A binder for this site has to cover a largely nonpolar patch of β-strands and loops on a germin-like protein from Pentapetalae. Burying such a surface frees ordered water, but side chains must fit without crowding, and buried polar groups need partners. Every structure and outcome here is a computed prediction, untested by experiment.

Target sequence: MAEFPALNGQSVSYAVLQYPAGSVNPPHTHPRSAELLFLVDGSLEVGFVDTTNKLFTQKLQVGDLFVFPKGLIHYQYNSDAKNSAIAVSAFGSANAGTLSIPNTVFTTGIDDGILAKSFKTDVATIQAIKAGLAPKA

Starting binder, a 92-residue minibinder: GRDVDIDVYFDKDTNEYIISIKIGGKVIEFTLPRPKDDDDDDDLYALAIALIAAFAHFLIAKSDDDEEDEEVIEKRLKAFVDALKRFLEENQ

Folding the sequences together gives this model.
Amino acid sequence: MAEFPALNGQSVSYAVLQYPAGSVNPPHTHPRSAELLFLVDGSLEVGFVDTTNKLFTQKLQVGDLFVFPKGLIHYQYNSDAKNSAIAVSAFGSANAGTLSIPNTVFTTGIDDGILAKSFKTDVATIQAIKAGLAPKA
Amino acid sequence: GRDVDIDVYFDKDTNEYIISIKIGGKVIEFTLPRPKDDDDDDDLYALAIALIAAFAHFLIAKSDDDEEDEEVIEKRLKAFVDALKRFLEENQ
């Protein structure tokens, strides 16, 4: 967390983000702030979904900047099979929070029947998704 | 590792943010003009200022591993801030 008094008491934070080859940061949201991302190494595909359910995507190269609007579901994907990517991101909050969609929906105890109805599928399919997301020993 | 001191000031006379980055004995200074209208651009500028600080820390951490000198770090910071200024102008 960084505090700069010239910003009239607004707190900010930042992180260095590493994306191994072939990895995805799955759909998630930062509920308390927007995120400004700068790609410093490798390549990265990013996207977010707006409130009209429109998907916006962009392939980033080193030196590109991208804004993820506050609270919107977004992701990053390193499609390079061999090379990692590194980004630096800033957030307009001391603690932007992170709500990962696969984790919050499928690993927090929401009833299988509720999820089956929500996704218009059967309980067996929900159980398979939950099993695939479970931590491996 | 080298210490980094980052201070951010607002100059009311010029309506600019001033970012002062001290690396060892060297001080590098950048300005970001604040838009004068009533738009809610302050959040994007706060993010931009935070990102300058973040990238400076990243460069210093990386330079300890790669033994890069301060002139290389300064050049990279200047190039980044120039790109950031263009990005901010395009997103106003």

Swaps are always in the binder and are made on the baseline, the best design so far.

## Variant 1

Q: Ala46 touches target Leu7, and Leu84 grazes target Leu36 and Leu65. Leu51 rests on target Leu36, Phe38, Val88, Ser89 and Ala90, and Phe58 on target Val16, Val40 and Val88. Any binding penalty from A46I, L51N, F58I and L84H?

A: Yes, a large predicted penalty, so the baseline stays. No reliable pose emerges. Polar Asn51 and His84 may suit their oily surroundings poorly.

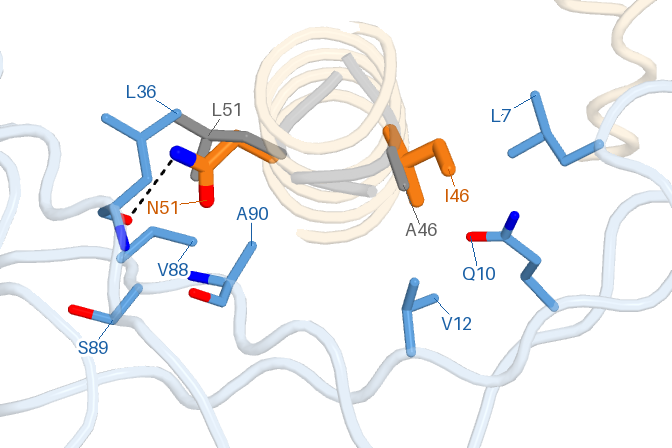
L51N and A46I near target Leu7, Leu36 and Val88, with old side chains gray, new ones orange and target residues blue. Throughout, dashed lines are the polar contacts of just the one model drawn; the discussion ignores those that don't recur across predictions.

## Variant 2

Q: Val8 touches target Phe4 and Ala6, and Ala48 grazes target Leu36, while Leu51 and Phe58 lie on the target's strands. Is V8L with A48V, L51V and F58Y likely to gain or lose affinity?

A: It is predicted to lose a great deal, and is dropped. Leu8 adds target Leu7, Tyr58 keeps its partners, and Val51 holds only target Leu36. Val48 still just grazes the target, so its bulk may disturb the binder's own packing, though no swap is isolated.

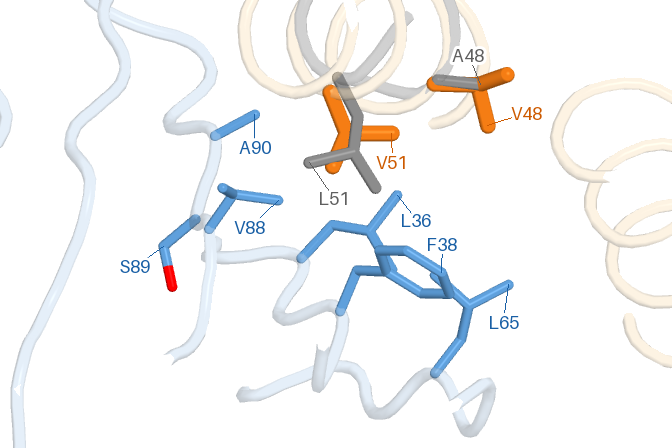
L51V and A48V with target Leu36, Phe38 and Val88.

## Variant 3

Q: Leu47, in the first helix, lies against target Ala34, Leu36, Ala90 and Phe91. If we make L47M alongside A48S, L51A and F58Y, do we lose affinity?

A: No, predicted affinity is about the same, and the baseline stands. Met47 adds target Glu35, while Ala51 hardly reaches the target and Tyr58 leaves target Val88. Gains may offset losses, or a large residue at 51 may be dispensable.

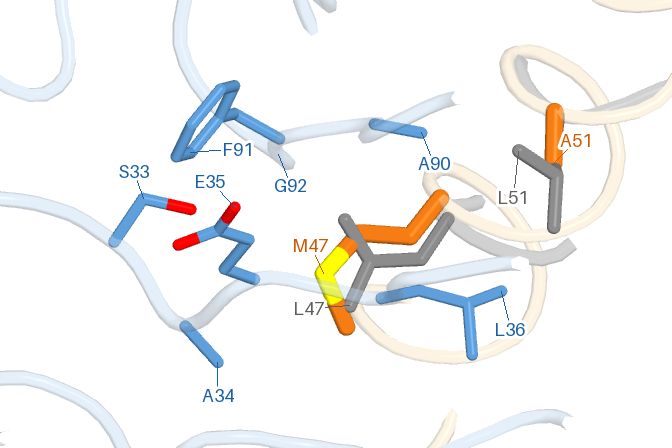
L47M and L51A with target Ala34, Glu35, Leu36 and Phe91.

## Variant 4

Q: His57 hydrogen-bonds to target Tyr14, while Val8, Leu47 and Ala48 have their starting contacts. True or false: V8A, L47I, A48V and H57F together weaken binding.

A: True, predicted binding is far weaker, and the swaps are discarded. Phe57 cannot make the hydrogen bond, and Ile47 trades target Ala34 for Gly92. Ala8 gains a backbone hydrogen bond to target Ala6. The lost histidine bond is one suspect, and Val48, present in another poor variant, is a second.

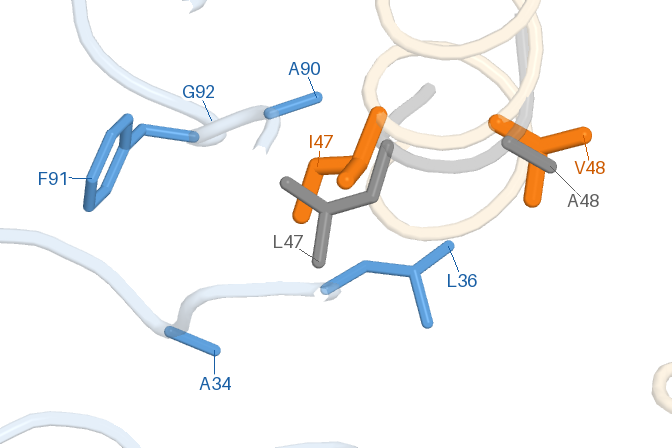
L47I and A48V with target Ala34, Leu36 and Gly92.

## Variant 5

Q: Ala54, in the first helix, sits against target Tyr14. Is A54G bad news for binding?

A: No, it is good news: predicted binding improves, and Gly54 enters the baseline. It only brushes target Tyr14 and Val88, so added contact at this position does not explain the gain. Glycine usually destabilizes a helix, but losing the methyl may let this one settle against the strands.

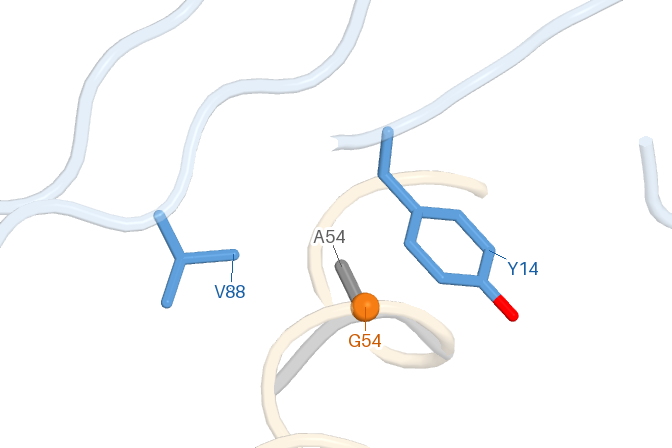
A54G with target Tyr14 and Val88.

## Variant 6

Q: Leu47 keeps its place by target Ala34 and Phe91, Phe58 covers target Val16, Val40, Ile86 and Val88, and Phe87 covers target Leu36, Leu65 and Val67. Is binding lost with L47Y, F58L and F87I?

A: Yes, predicted binding declines sharply, and the baseline is kept. Tyr47 hydrogen-bonds to the backbone of target Ala34 and Gly92, but the pose shifts. Leu58 retains only target Val40 and Ile86, and Ile87 just skims target Leu65. The new bonds apparently cannot make up for the lost aromatic coverage.

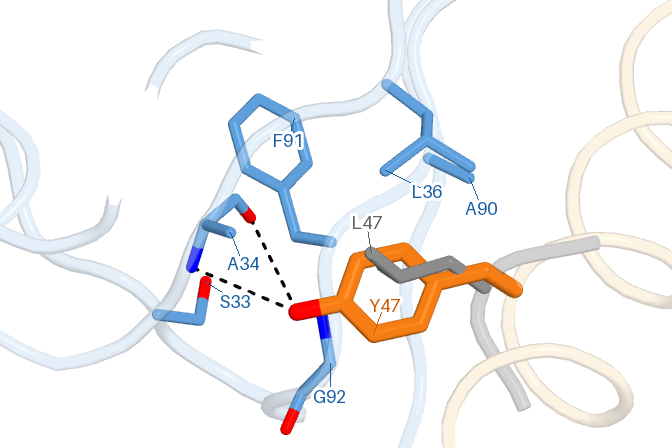
L47Y with target Ala34, Phe91 and Gly92.

## Variant 7

Q: Ile6 and Ile49 touch target Phe4, Gly54 brushes target Tyr14 and Val88, and Ala83 grazes target Leu65. Any binding penalty from I6Y, I49E, G54W and A83M?

A: Yes, the predicted penalty is severe, and nothing carries forward. The complex has no dependable pose. Tryptophan probably overfills a spot where glycine beats alanine, and Glu49 puts a charge on a nonpolar contact.

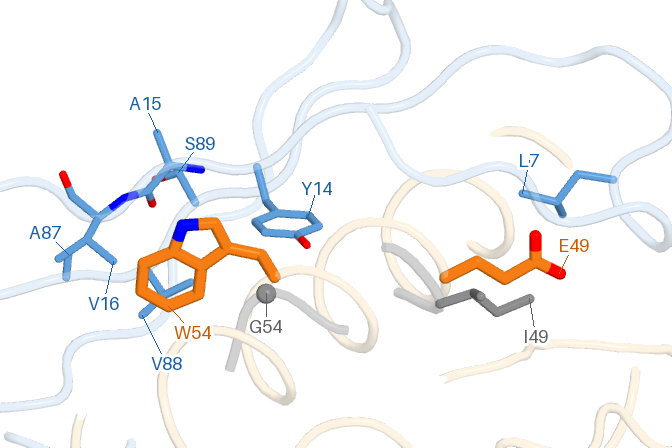
G54W and I49E, laid onto the earlier design's pose, with target Leu7, Tyr14 and Val88.

## Variant 8

Q: Phe55 lies on target Phe38 and Val40, along the same helix as Leu47 and Gly54. Is L47N with G54N and F55D likely to gain or lose affinity?

A: A heavy loss is predicted, leaving the baseline unchanged. No convincing pose forms. Polar side chains along this face would probably shed their water without finding replacement partners.

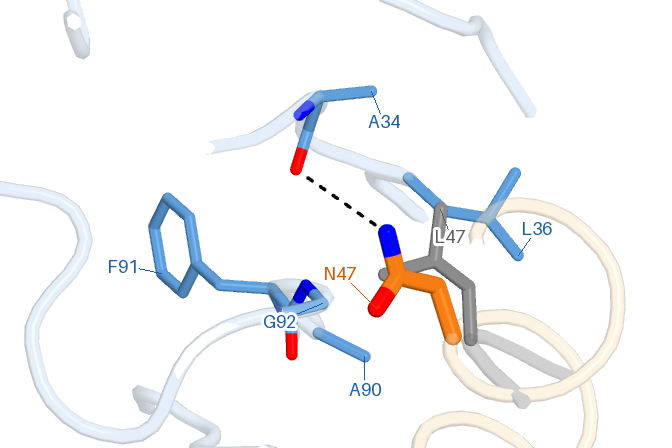
L47N with target Ala34, Leu36 and Phe91.

## Variant 9

Q: Asp39 sits in a binder loop with no lasting target contact. If we make D39E, do we lose affinity?

A: No, predicted affinity holds, and the baseline keeps Asp39. Glu39 also stays clear of the target, so a longer side chain with the same charge presumably changes little.

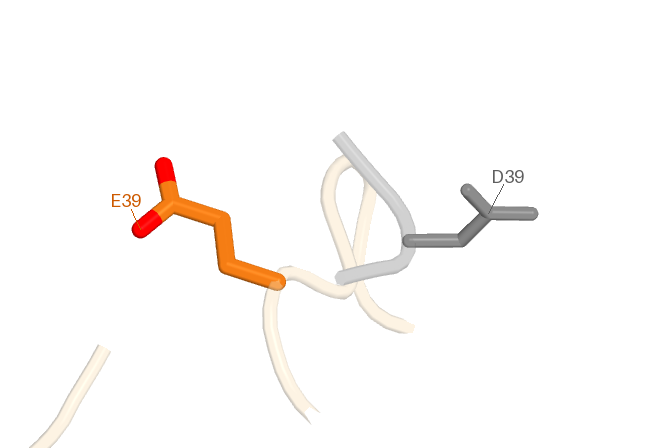
D39E, with the old binder laid onto the new pose and no target residue close enough to draw.

## Variant 10

Q: Leu47, Ala48 and Phe87 all border target Leu36, Ala48 only lightly. True or false: L47Q, A48M and F87L together weaken binding.

A: True, predicted binding is much weaker, and the variant is set aside. With no trustworthy pose, the cause is uncertain. A polar amide at 47, bulk at 48 and a missing ring at 87 could each contribute.

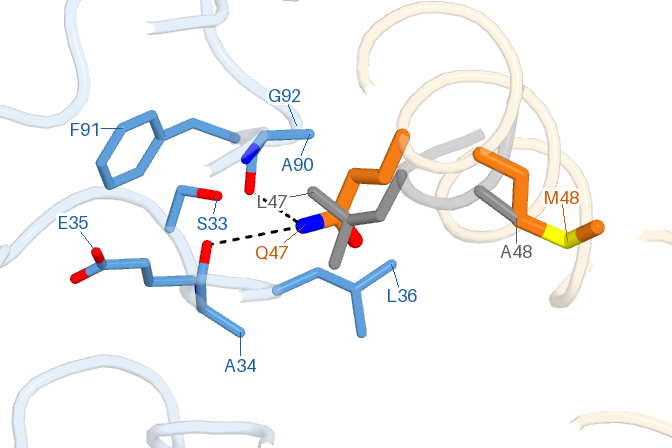
L47Q and A48M with target Ala34, Leu36 and Phe91.

## Variant 11

Q: Ile6 touches target Phe4, Phe80 touches target Phe38, and Leu47 and Leu51 share target Leu36 and Ala90. Are I6L, L47M, L51F and F80H bad news for binding?

A: Yes, very bad news in the prediction, so the baseline remains. The binder finds no reliable placement. Met47 is tolerated in variant 3, so crowding by Phe51 or the polarity of His80 seems likelier to be responsible.

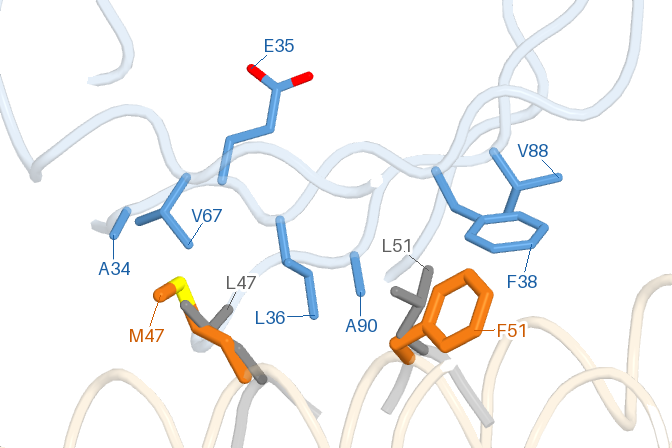
L47M and L51F with target Leu36, Phe38 and Ala90.

## Variant 12

Q: Ile6 touches target Phe4, Tyr9 grazes target Ala6, Asp43 grazes target Gln10, and Leu47 meets target Ala34, Leu36, Ala90 and Phe91. Is binding lost with I6V, Y9R, D43E and L47M?

A: No, predicted binding improves, and all four swaps join the baseline. Val6 and Arg9 keep the old contacts. Glu43 hydrogen-bonds to the backbone of target Ala34 and touches Gly92, while Met47 adds target Glu35 and Gly92. Longer, flexible side chains may reach these loops better, though the credit belongs to the set.

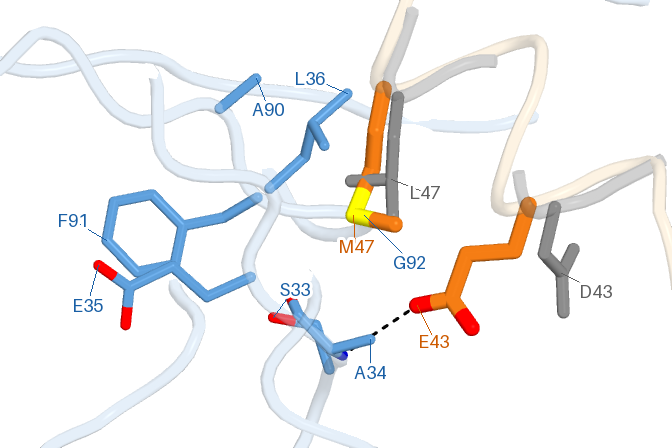
L47M and D43E with target Ala34, Glu35 and Gly92.

## Variant 13

Q: Tyr17 touches target Leu7, Glu43 bonds to target Ala34, Leu44 grazes target Val67, and Phe58 spans target Val16, Val40, Ile86 and Val88. Any binding penalty from Y17F, E43I, L44I and F58V?

A: Yes, a steep one is predicted, and the swaps are dropped. Phe17 keeps its contact, but Ile43 cannot make the hydrogen bond, Ile44 loses steady contact, and Val58 gives up target Val40 and Ile86. The missing bond and reduced coverage plausibly add up.

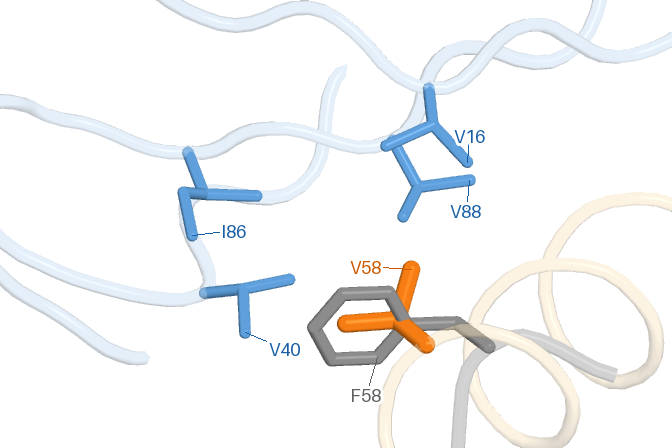
F58V with target Val16, Val40, Ile86 and Val88.

## Variant 14

Q: Phe55 covers target Phe38 and Val40, Leu84 touches target Leu65, and Leu44 and Phe58 sit as before. Is L44M with F55E, F58W and L84I likely to gain or lose affinity?

A: Predicted affinity falls a long way, so the baseline holds. Met44 meets target Val67 more fully, and Trp58 and Ile84 keep their partners. Glu55 loses target Val40 and puts a charge beside target Phe38, the likeliest cost.

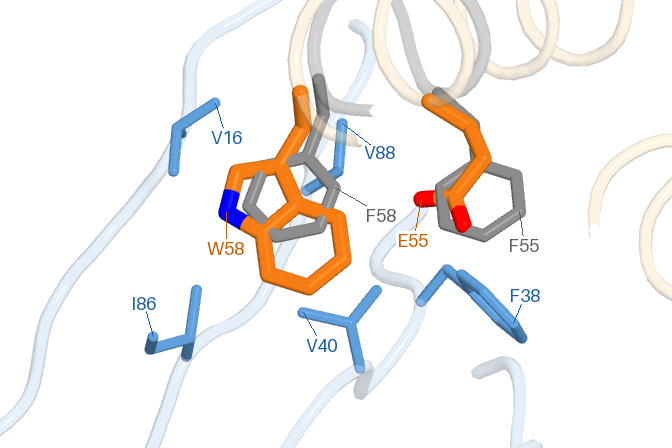
F58W and F55E with target Val16, Phe38 and Val40.

## Variant 15

Q: Glu43 bonds to target Ala34, Ala46 touches target Gln10, Ala50 touches target Val12, and Ala53 grazes target Phe4 and Tyr14. If we make E43A, A46G, A50L and A53K, do we lose affinity?

A: Yes, predicted affinity drops greatly, and none is kept. Ala43 and Lys53 make no steady contact, and Gly46 only skims target Leu7. Leu50 adds target Ser13, but His57 loses its bond to target Tyr14, perhaps because the leucine props the helix away.

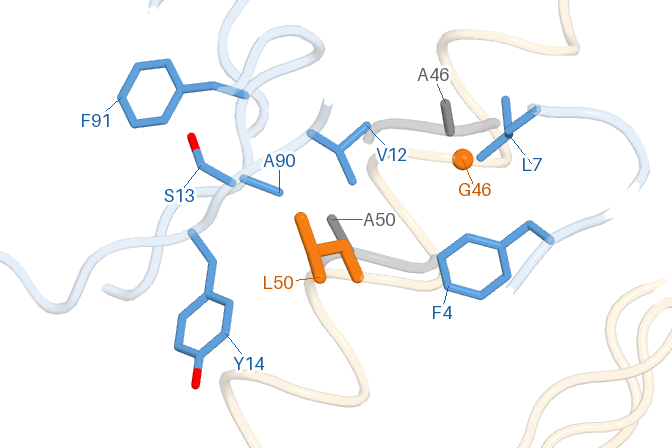
A50L and A46G with target Leu7, Val12, Ser13 and Tyr14.

## Variant 16

Q: Phe58 spans target Val16, Val40, Ile86 and Val88. True or false: F58Y alone weakens binding.

A: False, predicted binding barely shifts, and the baseline retains Phe58. Tyr58 keeps the three valines and loses target Ile86. The ring seems to do the work, which suggests that other swaps account for variant 2.

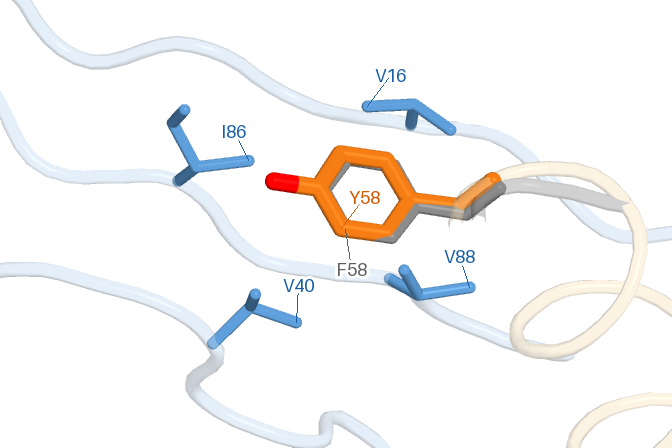
F58Y with target Val16, Val40, Ile86 and Val88.

## Variant 17

Q: Leu51 rests on target Leu36, Phe38, Val88, Ser89 and Ala90. In the second helix, Phe80 touches target Phe38 and Ala83 grazes target Leu65. Are L51V, F80L and A83N bad news for binding?

A: No, they are good news in the prediction, and become the baseline. Val51 keeps target Leu36, Phe38 and Ala90, Leu80 keeps target Phe38, and Asn83 hydrogen-bonds to the backbone of target Gly63. The new bond and a less crowded fit may both help. Val51 also appears in the poor variant 2, so its value probably depends on its neighbors.

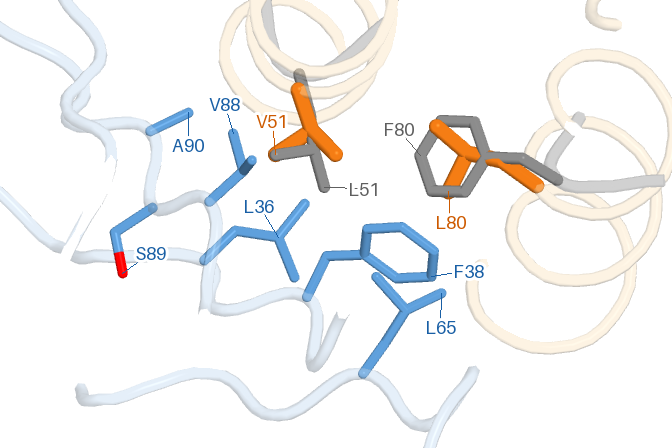
L51V and F80L with target Leu36, Phe38 and Ala90.

## What the target wants

The best design is variant 17, which carries I6V, Y9R, D43E, L47M, L51V, A54G, F80L and A83N. It has a confidently modelled interface and is predicted to bind far better than the start.

Final sequence: GRDVDVDVRFDKDTNEYIISIKIGGKVIEFTLPRPKDDDDDDELYAMAIAVIAGFAHFLIAKSDDDEEDEEVIEKRLKALVDNLKRFLEENQ

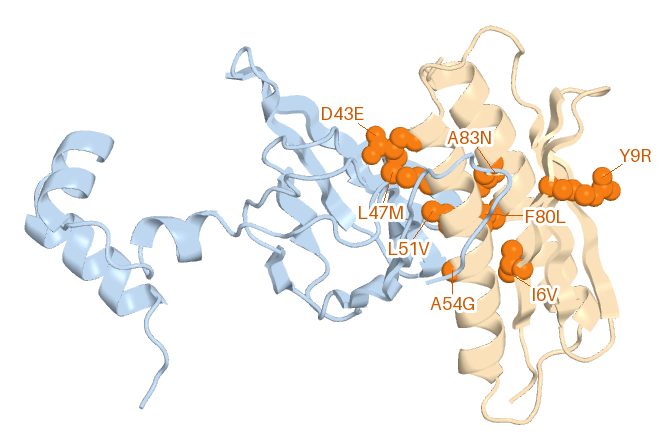
The final complex, with the target pale blue, the binder pale orange and side chains that differ from the start as orange spheres.

The predictions favor a nonpolar center on the binder: methionine or leucine at 47 by target Leu36 and Phe91, a modest aliphatic residue at 51, and aromatic rings at 55, 58 and 87. These rings cover the target's strands around Phe38, Val16 and Leu65, respectively, with phenylalanine or tyrosine serving at 58. Small residues are favored at 48 and 50, and glycine at 54.

Around that center, the best design keeps nonpolar contacts with target Phe4 and hydrogen-bonds through binder Glu43, His57 and Asn83 to target Ala34, Tyr14 and Gly63. The predictions argue against polar or charged side chains at 47, 51 and 55, bulk at 48, 50 and 54, and smaller aliphatic replacements at 58 and 87. Most of these preferences are inferred from grouped swaps, and A54G is the only gain isolated on its own.